Editing a minibinder against an archaeal MPN domain protein

A phenylalanine on a glutamate-rich helix marked the site on the target, an MPN domain-containing protein from a Nitrososphaeria archaeon. The binder was a 90-residue minibinder. All structures and changes in binding described here were computed, not measured.

Target sequence: MTILFSRVDLNKIIEHCWAEYPYEACGILAGLIRGEEKTVTRIYSTRNTLRSATRYQVDPEEQVRVFEEIEESRLDLIGFYHSHPSFTAQPSGIDEKHAYYPEQSYVIISLMGGEAEVRSYVWRDRFLEEAVQVVE

Starting binder: DMVGQPGLMMRAFLRLARSLRRIAERFVRTGERRAELRFEFGDRVFTFDIEYDPRSGRFRVELETNDPRVSAPEAAAQIAQLLGAWARRQ

Co-folded model of the target and the binder:
């Protein structure tokens, strides 16, 4: 299980996470799925309706619009990202409640310690860590 | 296997969203106040009871589902807000 980002896209995600600090940022990832390899080719920074440092909720109206765009572009929904402004890049019990979509990636960006740490997970009755790779 | 494929969940979500949008638009145009929507995805069933108050422009939603991963009150509240947003647009 591997998720691949371009350097440019990963930098945009991290920039969005810092711009929302100290609140959780969230967004949607689209691209191409080939077997166990997921390639992110498009990112969508979405509004967190909760304005919270420890929880997030993607704006439902925005989620509908983004999913429509992904479908029209013939891309695959790869998953979601959110930030932990003051916590490690490990999923919490609250994050478990968001893991509704089986086989989707849940990418967590920790800003704890002043440097971004990126990890990815897939939900299969528990969070299983997925390798993150950056392609230039 | 229809459930578990990545694109099927997104397409199911969009199908539900389109049905809900049509209900909101119909209620605004006709003054209809209540509908029930049954939505199925795999072995999961979602039954929405949707009430609309044309004077306030607000929706109330109750959700019953056999999906153990869904908080029915939280999902219902989000659906009600989404319906309200669509109704305000027309």
């Amino acid at each position: 299980m591997t998720i691949l980002f371009s350097r440019v896209d990963l930098n945009k995600i991290i920039e969005h996470c810092w711009a929302e600090y100290p609140y959780e940022a969230c967004g949607i990832l689209a691209g191409l799925i080939r077997g166990e390899e997921k390639t992110v080719t498009r990112i969508y920074s979405t509004r967190n309706t909760l304005r919270s440092a420890t929880r997030y909720q993607v704006d439902p109206e925005e989620q509908v619009r983004v999913f429509e765009e992904i479908e029209e572009s013939r891309l695959d929904l790869i998953g979601f990202y959110h930030s932990h402004p003051s916590f490690t890049a490990q999923p919490s019990g609250i994050d478990e409640k968001h893991a509704y979509y089986p086989e989707q990636s849940y990418v967590i960006i920790s800003l704890m310690g002043g440097e971004a740490e990126v990890r990815s997970y897939v939900w299969r009755d528990r969070f299983l860590e997925e390798a993150v790779q950056v392609v230039e | 296997d229809m459930v578990g494929q990545p694109g099927l969940m997104m397409r199911a979500f969009l199908r539900l969203a389109r049905s809900l949008r049509r209900i909101a638009e119909r209620f605004v145009r006709t003054g209809e106040r209540r509908a029930e929507l049954r939505f199925e995805f795999g072995d999961r069933v979602f039954t929405f009871d949707i009430e609309y108050d044309p004077r306030s422009g607000r929706f109330r939603v109750e959700l019953e589902t056999n999906d153990p991963r869904v908080s029915a009150p939280e999902a219902a509240a989000q659906i009600a807000q989404l319906l309200g947003a669509w109704a305000r647009r027309q």

At the start, M10, F13 and L14 on the binder's first helix surrounded that phenylalanine, target F67. Binder R18 and R21 formed salt bridges with target E71 and E68, respectively. The binder's second helix lay against target Q57, P60 and E61, and its loops met target Y100.

1. Taken as a pair, D1S+F46I gave a variant predicted to bind more tightly than the starting design. Binder position 1 had no steady contact as either aspartate or serine, and the second-strand edit removed only a glancing contact with target Y100. Elsewhere, binder Q81 and L82 gained packing on target P60 and V64, so the benefit may have been indirect. Both edits were kept.

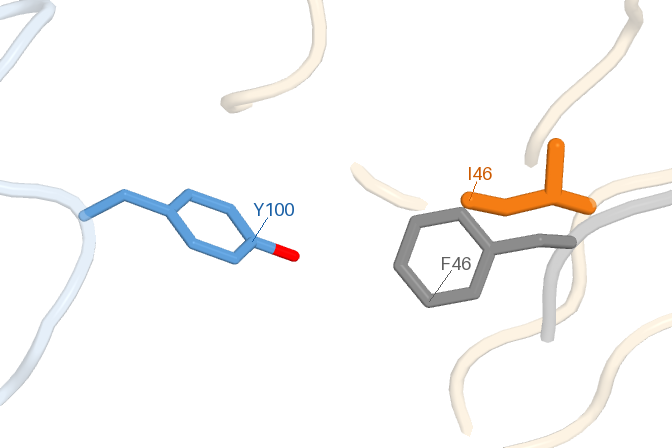
F46I is shown beside target Y100, with the old side chain in gray, the new one in orange and the target in blue. Throughout, dashed lines are the polar contacts of just the one model drawn; only those that persist from model to model count as bonds in the text.

2. The computed binding call for L14H+E74V+R89L was a large loss against the best design so far. Binder L14 had rested on target F67, E68 and E71, and binder R89 had paired with target E61, while position 74 had no steady partner. The variant could not be placed reliably. A more polar residue beside the aromatic ring and the loss of a positive charge were both plausible causes.

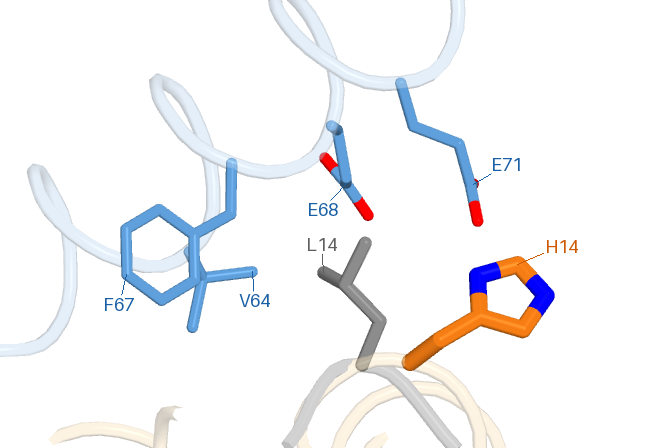
L14H is laid onto the earlier pose beside target V64, F67, E68 and E71.

3. With M10R+E74D+Q81A, affinity was expected to fall sharply. Arginine kept the methionine's contacts with target F67, I70, E71 and L77 and added a salt bridge to E71, but a charge may have been costly in so hydrophobic a patch. Alanine gave up the glutamine's hydrogen bond to target D59 and its packing on P60. Binder position 74 stayed out of contact, and binder L14 lost touch with target E71.

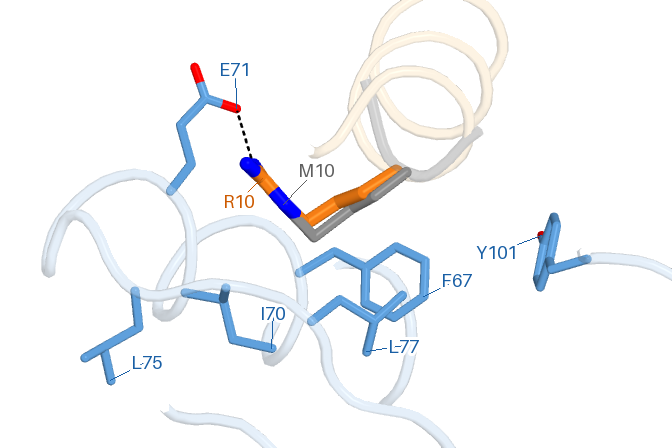
M10R is shown among target F67, I70, E71 and L77.

4. The R21M+R89N variant was modelled as binding less tightly than the best design so far. Methionine lost the salt bridge to target E68, and asparagine reduced the one with target E61 to a hydrogen bond. Binder R18 picked up target E68, but this apparently did not make up for removing two positive charges from opposite an acidic helix.

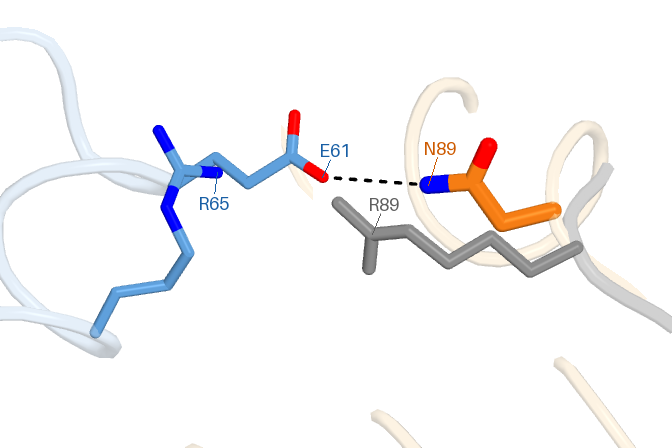
R89N is shown with target E61 and R65.

5. After A17M+R21I, the binder was predicted to hold on far more loosely. Methionine touched target V64 just as alanine had, while isoleucine lost the bridge to target E68, which binder R18 again took up. Binder L82 and W86 came off target V64, and binder Q81 stopped packing on target P60. The larger side chain at position 17 may have crowded the second helix away.

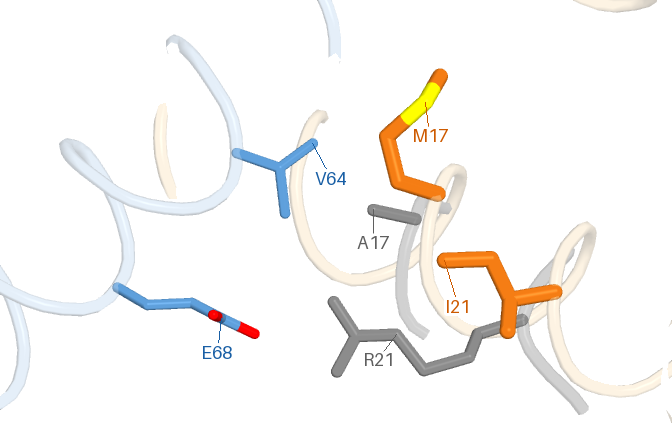
A17M+R21I is shown with target V64 and E68.

6. Taken together, L14T+D67E gave much weaker predicted binding than the best design so far. Threonine still reached target F67 and E68 and hydrogen-bonded to E71, though it offered less hydrophobic surface than leucine. In the binder's loop, the longer glutamate lost the aspartate's hydrogen bond and packing with target Y100. Either edit could have been responsible.

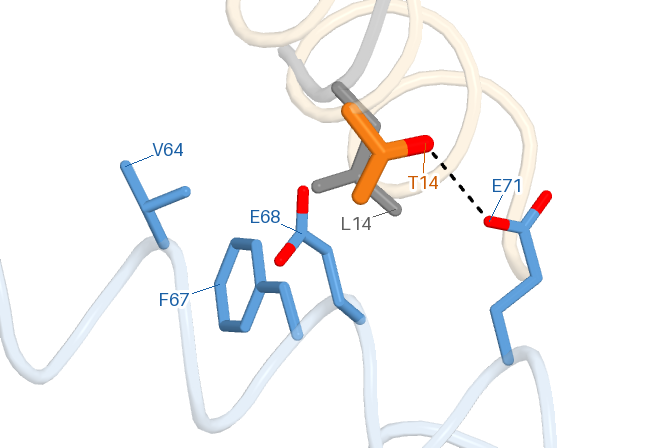
L14T is shown with target V64, F67, E68 and E71.

7. The predicted verdict on M10Q+L14R was a large loss of binding. Both original side chains had lain against target F67, with the methionine also reaching target I70 and L77. No trustworthy pose emerged, so the new contacts were unknown. Polar and charged replacements would presumably cover this hydrophobic surface poorly.

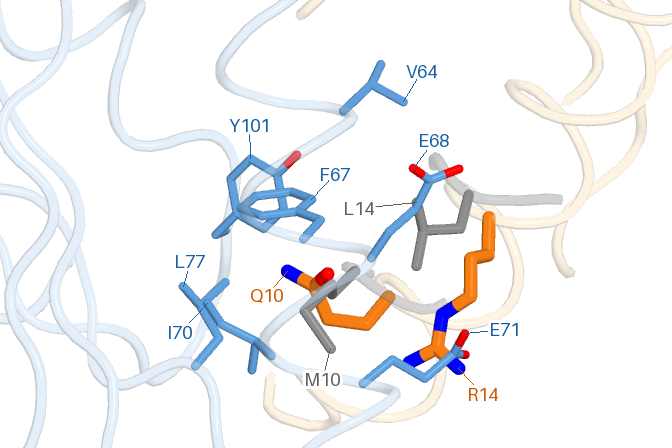
M10Q+L14R is laid onto the earlier pose near target F67, I70, E71 and L77.

8. With R21H+A85R, affinity was expected to drop steeply. Histidine, shorter and mostly neutral, was an unlikely substitute in the salt bridge to target E68. Binder A85 had sat against target E61, where arginine offered a suitable charge but perhaps too much bulk. The modelled complex was too uncertain to check either idea.

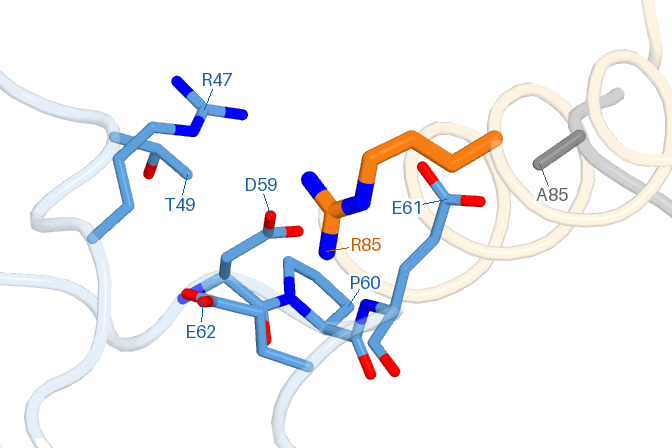
A85R is laid onto the earlier pose near target D59, P60, E61 and E62.

9. The F27L+Q78Y variant was modelled as binding more tightly than the best design so far. On the second helix, glutamine had hydrogen-bonded to target Q57 and touched P60; tyrosine packed against both and hydrogen-bonded to target Q63. The pose shifted, and binder Q81 gained a hydrogen bond to target Q57. Position 27 had no steady contact before or after, which made the tyrosine's broad ring and polar tip the likelier explanation. Both edits were carried forward.

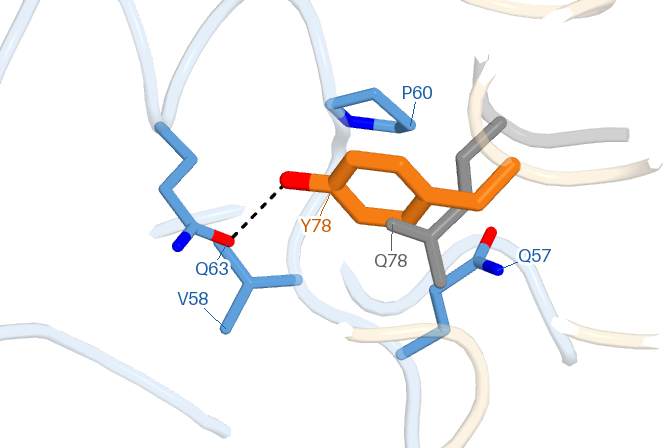
Q78Y is shown with target Q57, V58, P60 and Q63.

10. After M2P+R11K+D49R, the binder was predicted to bind about as before. The pose moved, and proline lost the methionine's contacts with target Y56 and F80. Lysine only grazed target E71, as arginine had, and binder position 49 on the second strand remained out of contact. The contacts did not explain why the lost packing had so little effect, and the edits were not kept.

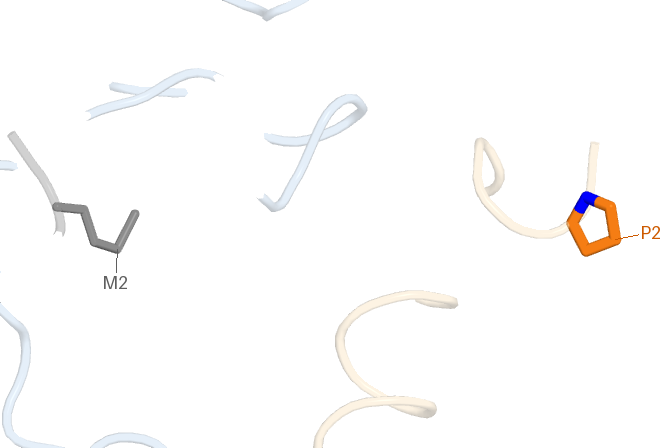
M2P is shown with the old binder laid onto the new pose and no target residue close enough to draw.

11. Taken as a set, S1I+F13L+L14Y gave far weaker computed binding than the best design so far. Binder S1 had by now formed backbone hydrogen bonds with target Y56 and D95, and binder F13 lay across target Q63, V64 and F67. The variant had no dependable pose. Shrinking position 13 while enlarging position 14 may have spoiled the fit around target F67, although the terminal edit could also have contributed.

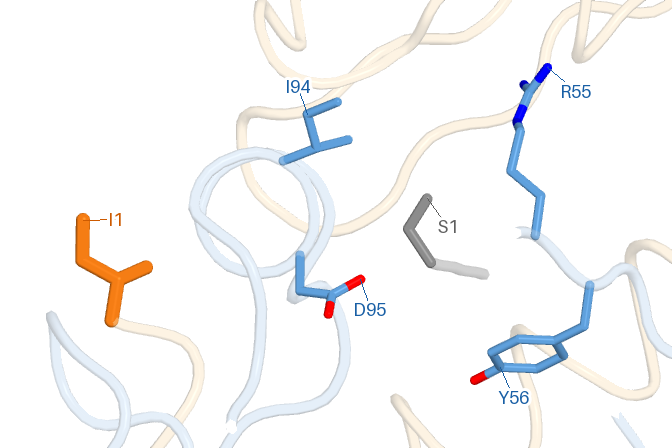
S1I is laid onto the earlier pose near target R55, Y56, I94 and D95.

12. The computed binding call for R21D+E74Q was a heavy loss. Aspartate removed the bridge to target E68 and put a negative charge near the acidic helix. Glutamine traded a salt bridge that binder E74 had by then made with target R55 for contacts with target Y100 and the E96 backbone. In the altered pose, binder Y78 also left target Q57 and P60, suggesting that one or both charge pairs had helped position the binder.

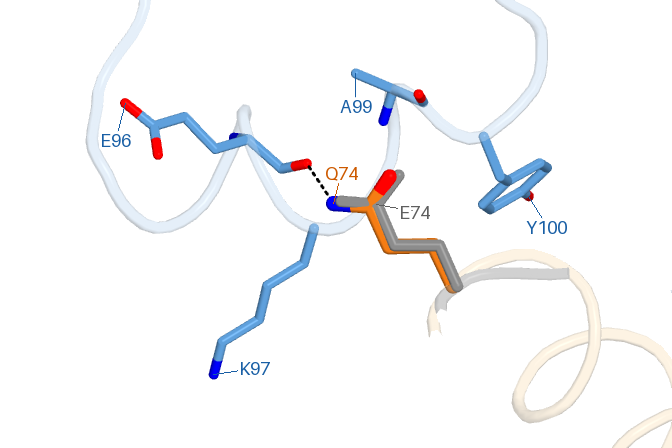
E74Q is shown near target E96, K97, A99 and Y100, with the old binder laid onto the new pose.

13. With L14T+Y78T, affinity was expected to decrease greatly. Threonine 14 again swapped packing on target E71 for a hydrogen bond, while threonine 78 kept target P60 but no longer reached Q57 or Q63. The binder shifted, and its Q81 lost the hydrogen bond to target Q57. Both replacements were probably too short, though their effects could not be separated.

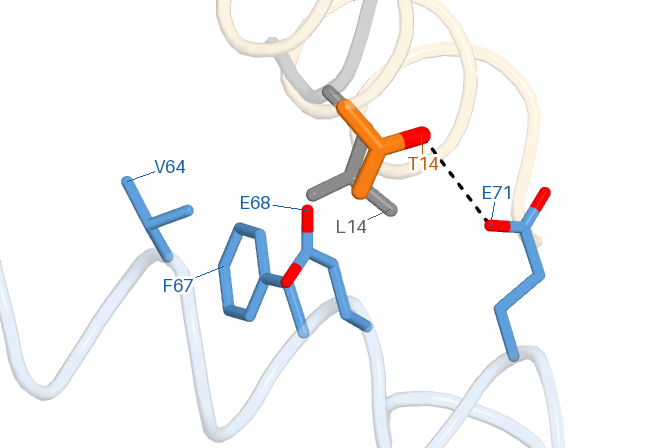
L14T is shown beside target V64, F67, E68 and E71.

14. The M2P+M9P+Q81M variant was modelled as binding more tightly than the best design so far. This time binder P2 kept the methionine's contacts with target Y56 and F80 and added V58, while binder S1 gained contacts with target H98 and binder V3 with target Y56. Position 9 still only brushed target Y101, and binder M81 kept target P60 but lost the hydrogen bond to Q57. The prolines may have steadied the N-terminal loop, but M2P had brought no gain in variant 10, so its companions seemed to matter. All three edits were kept.

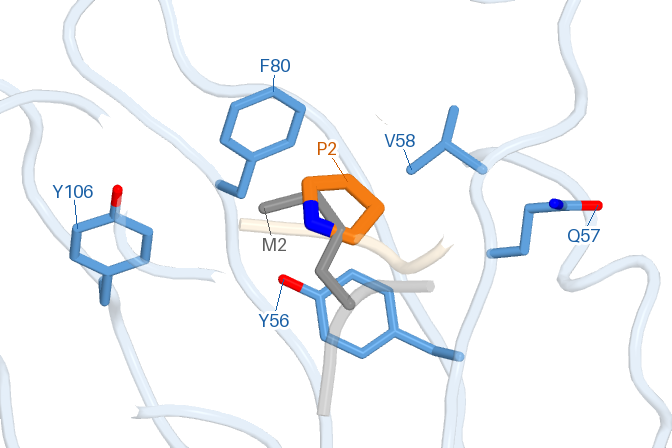
M2P is shown among target Y56, Q57, V58, F80 and Y106.

15. After E74Q+Y78E, the binder was predicted to bind much more loosely. Position 74 now hydrogen-bonded to target H98, and glutamine preserved that bond. Glutamate 78 only skimmed target Q57 and lost the tyrosine's contacts with P60 and Q63, while the binder's N-terminus rearranged its hydrogen bonds. Removal of the aromatic side chain was the more probable cause.

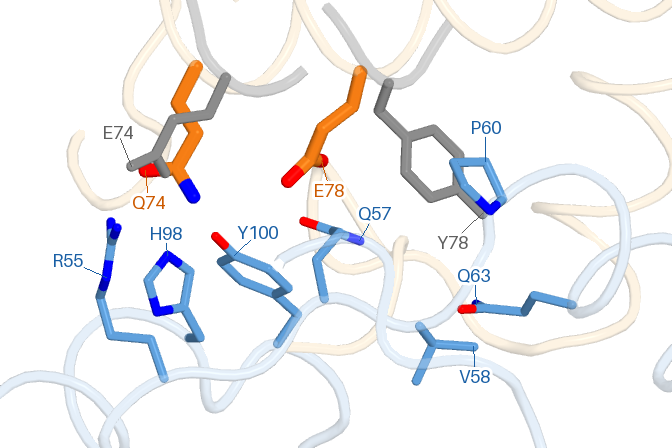
E74Q+Y78E is shown with target Q57, P60, Q63 and H98.

16. Taken together, M10Q+R11K+F13N gave much weaker predicted binding than the best design so far. Glutamine lost the patch around target F67, lysine lost the salt bridge that binder R11 now made with target E71, and asparagine left target Q63, V64 and F67 for Y101. The pose changed, bringing binder A17 onto target F67. The first helix had apparently slid once two hydrophobic anchors were gone.

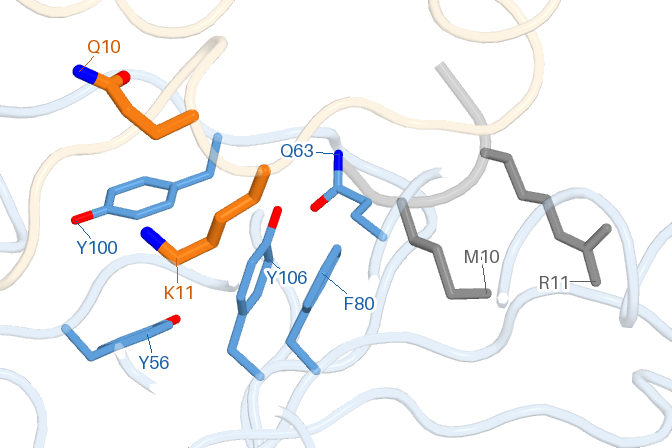
M10Q+R11K is shown near target Y56, Q63, F80, Y100 and Y106, with the old binder laid onto the new pose.

The best design overall was variant 14, which carried D1S+M2P+M9P+F27L+F46I+Q78Y+Q81M. Its interface was modelled with confidence, and its predicted binding was far better than that of the start.

Final binder: SPVGQPGLPMRAFLRLARSLRRIAERLVRTGERRAELRFEFGDRVITFDIEYDPRSGRFRVELETNDPRVSAPEAAAYIAMLLGAWARRQ

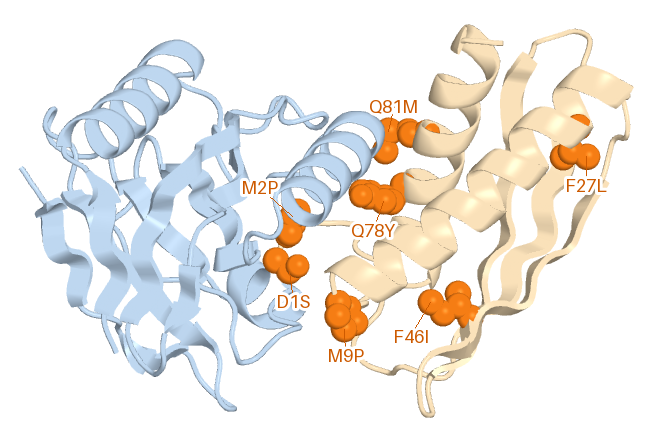
The final complex is shown with the target in pale blue, the binder in pale orange and the side chains that differ from the start as orange spheres.

The predictions favored a hydrophobic center of binder M10, F13 and L14 over target V64, F67, I70 and L77. Around it, they favored arginines at binder positions 11, 21 and 89, facing target E71, E68 and E61, respectively. The best design also placed a tyrosine at 78 across target Q57, P60 and Q63, nonpolar side chains at 81, 82 and 86 over target P60 and V64, and its N-terminal loop along target Y56, F80 and H98.

The predictions disfavored variants with polar or reshaped side chains at binder positions 10, 13 and 14, loss of the arginine at 21 or 89, bulk in place of the alanines at 17 and 85, or a short or acidic residue at 78. Because edits always came in groups, these preferences remained inferences, but a new hydrogen bond or salt bridge never rescued a variant that disturbed the hydrophobic center.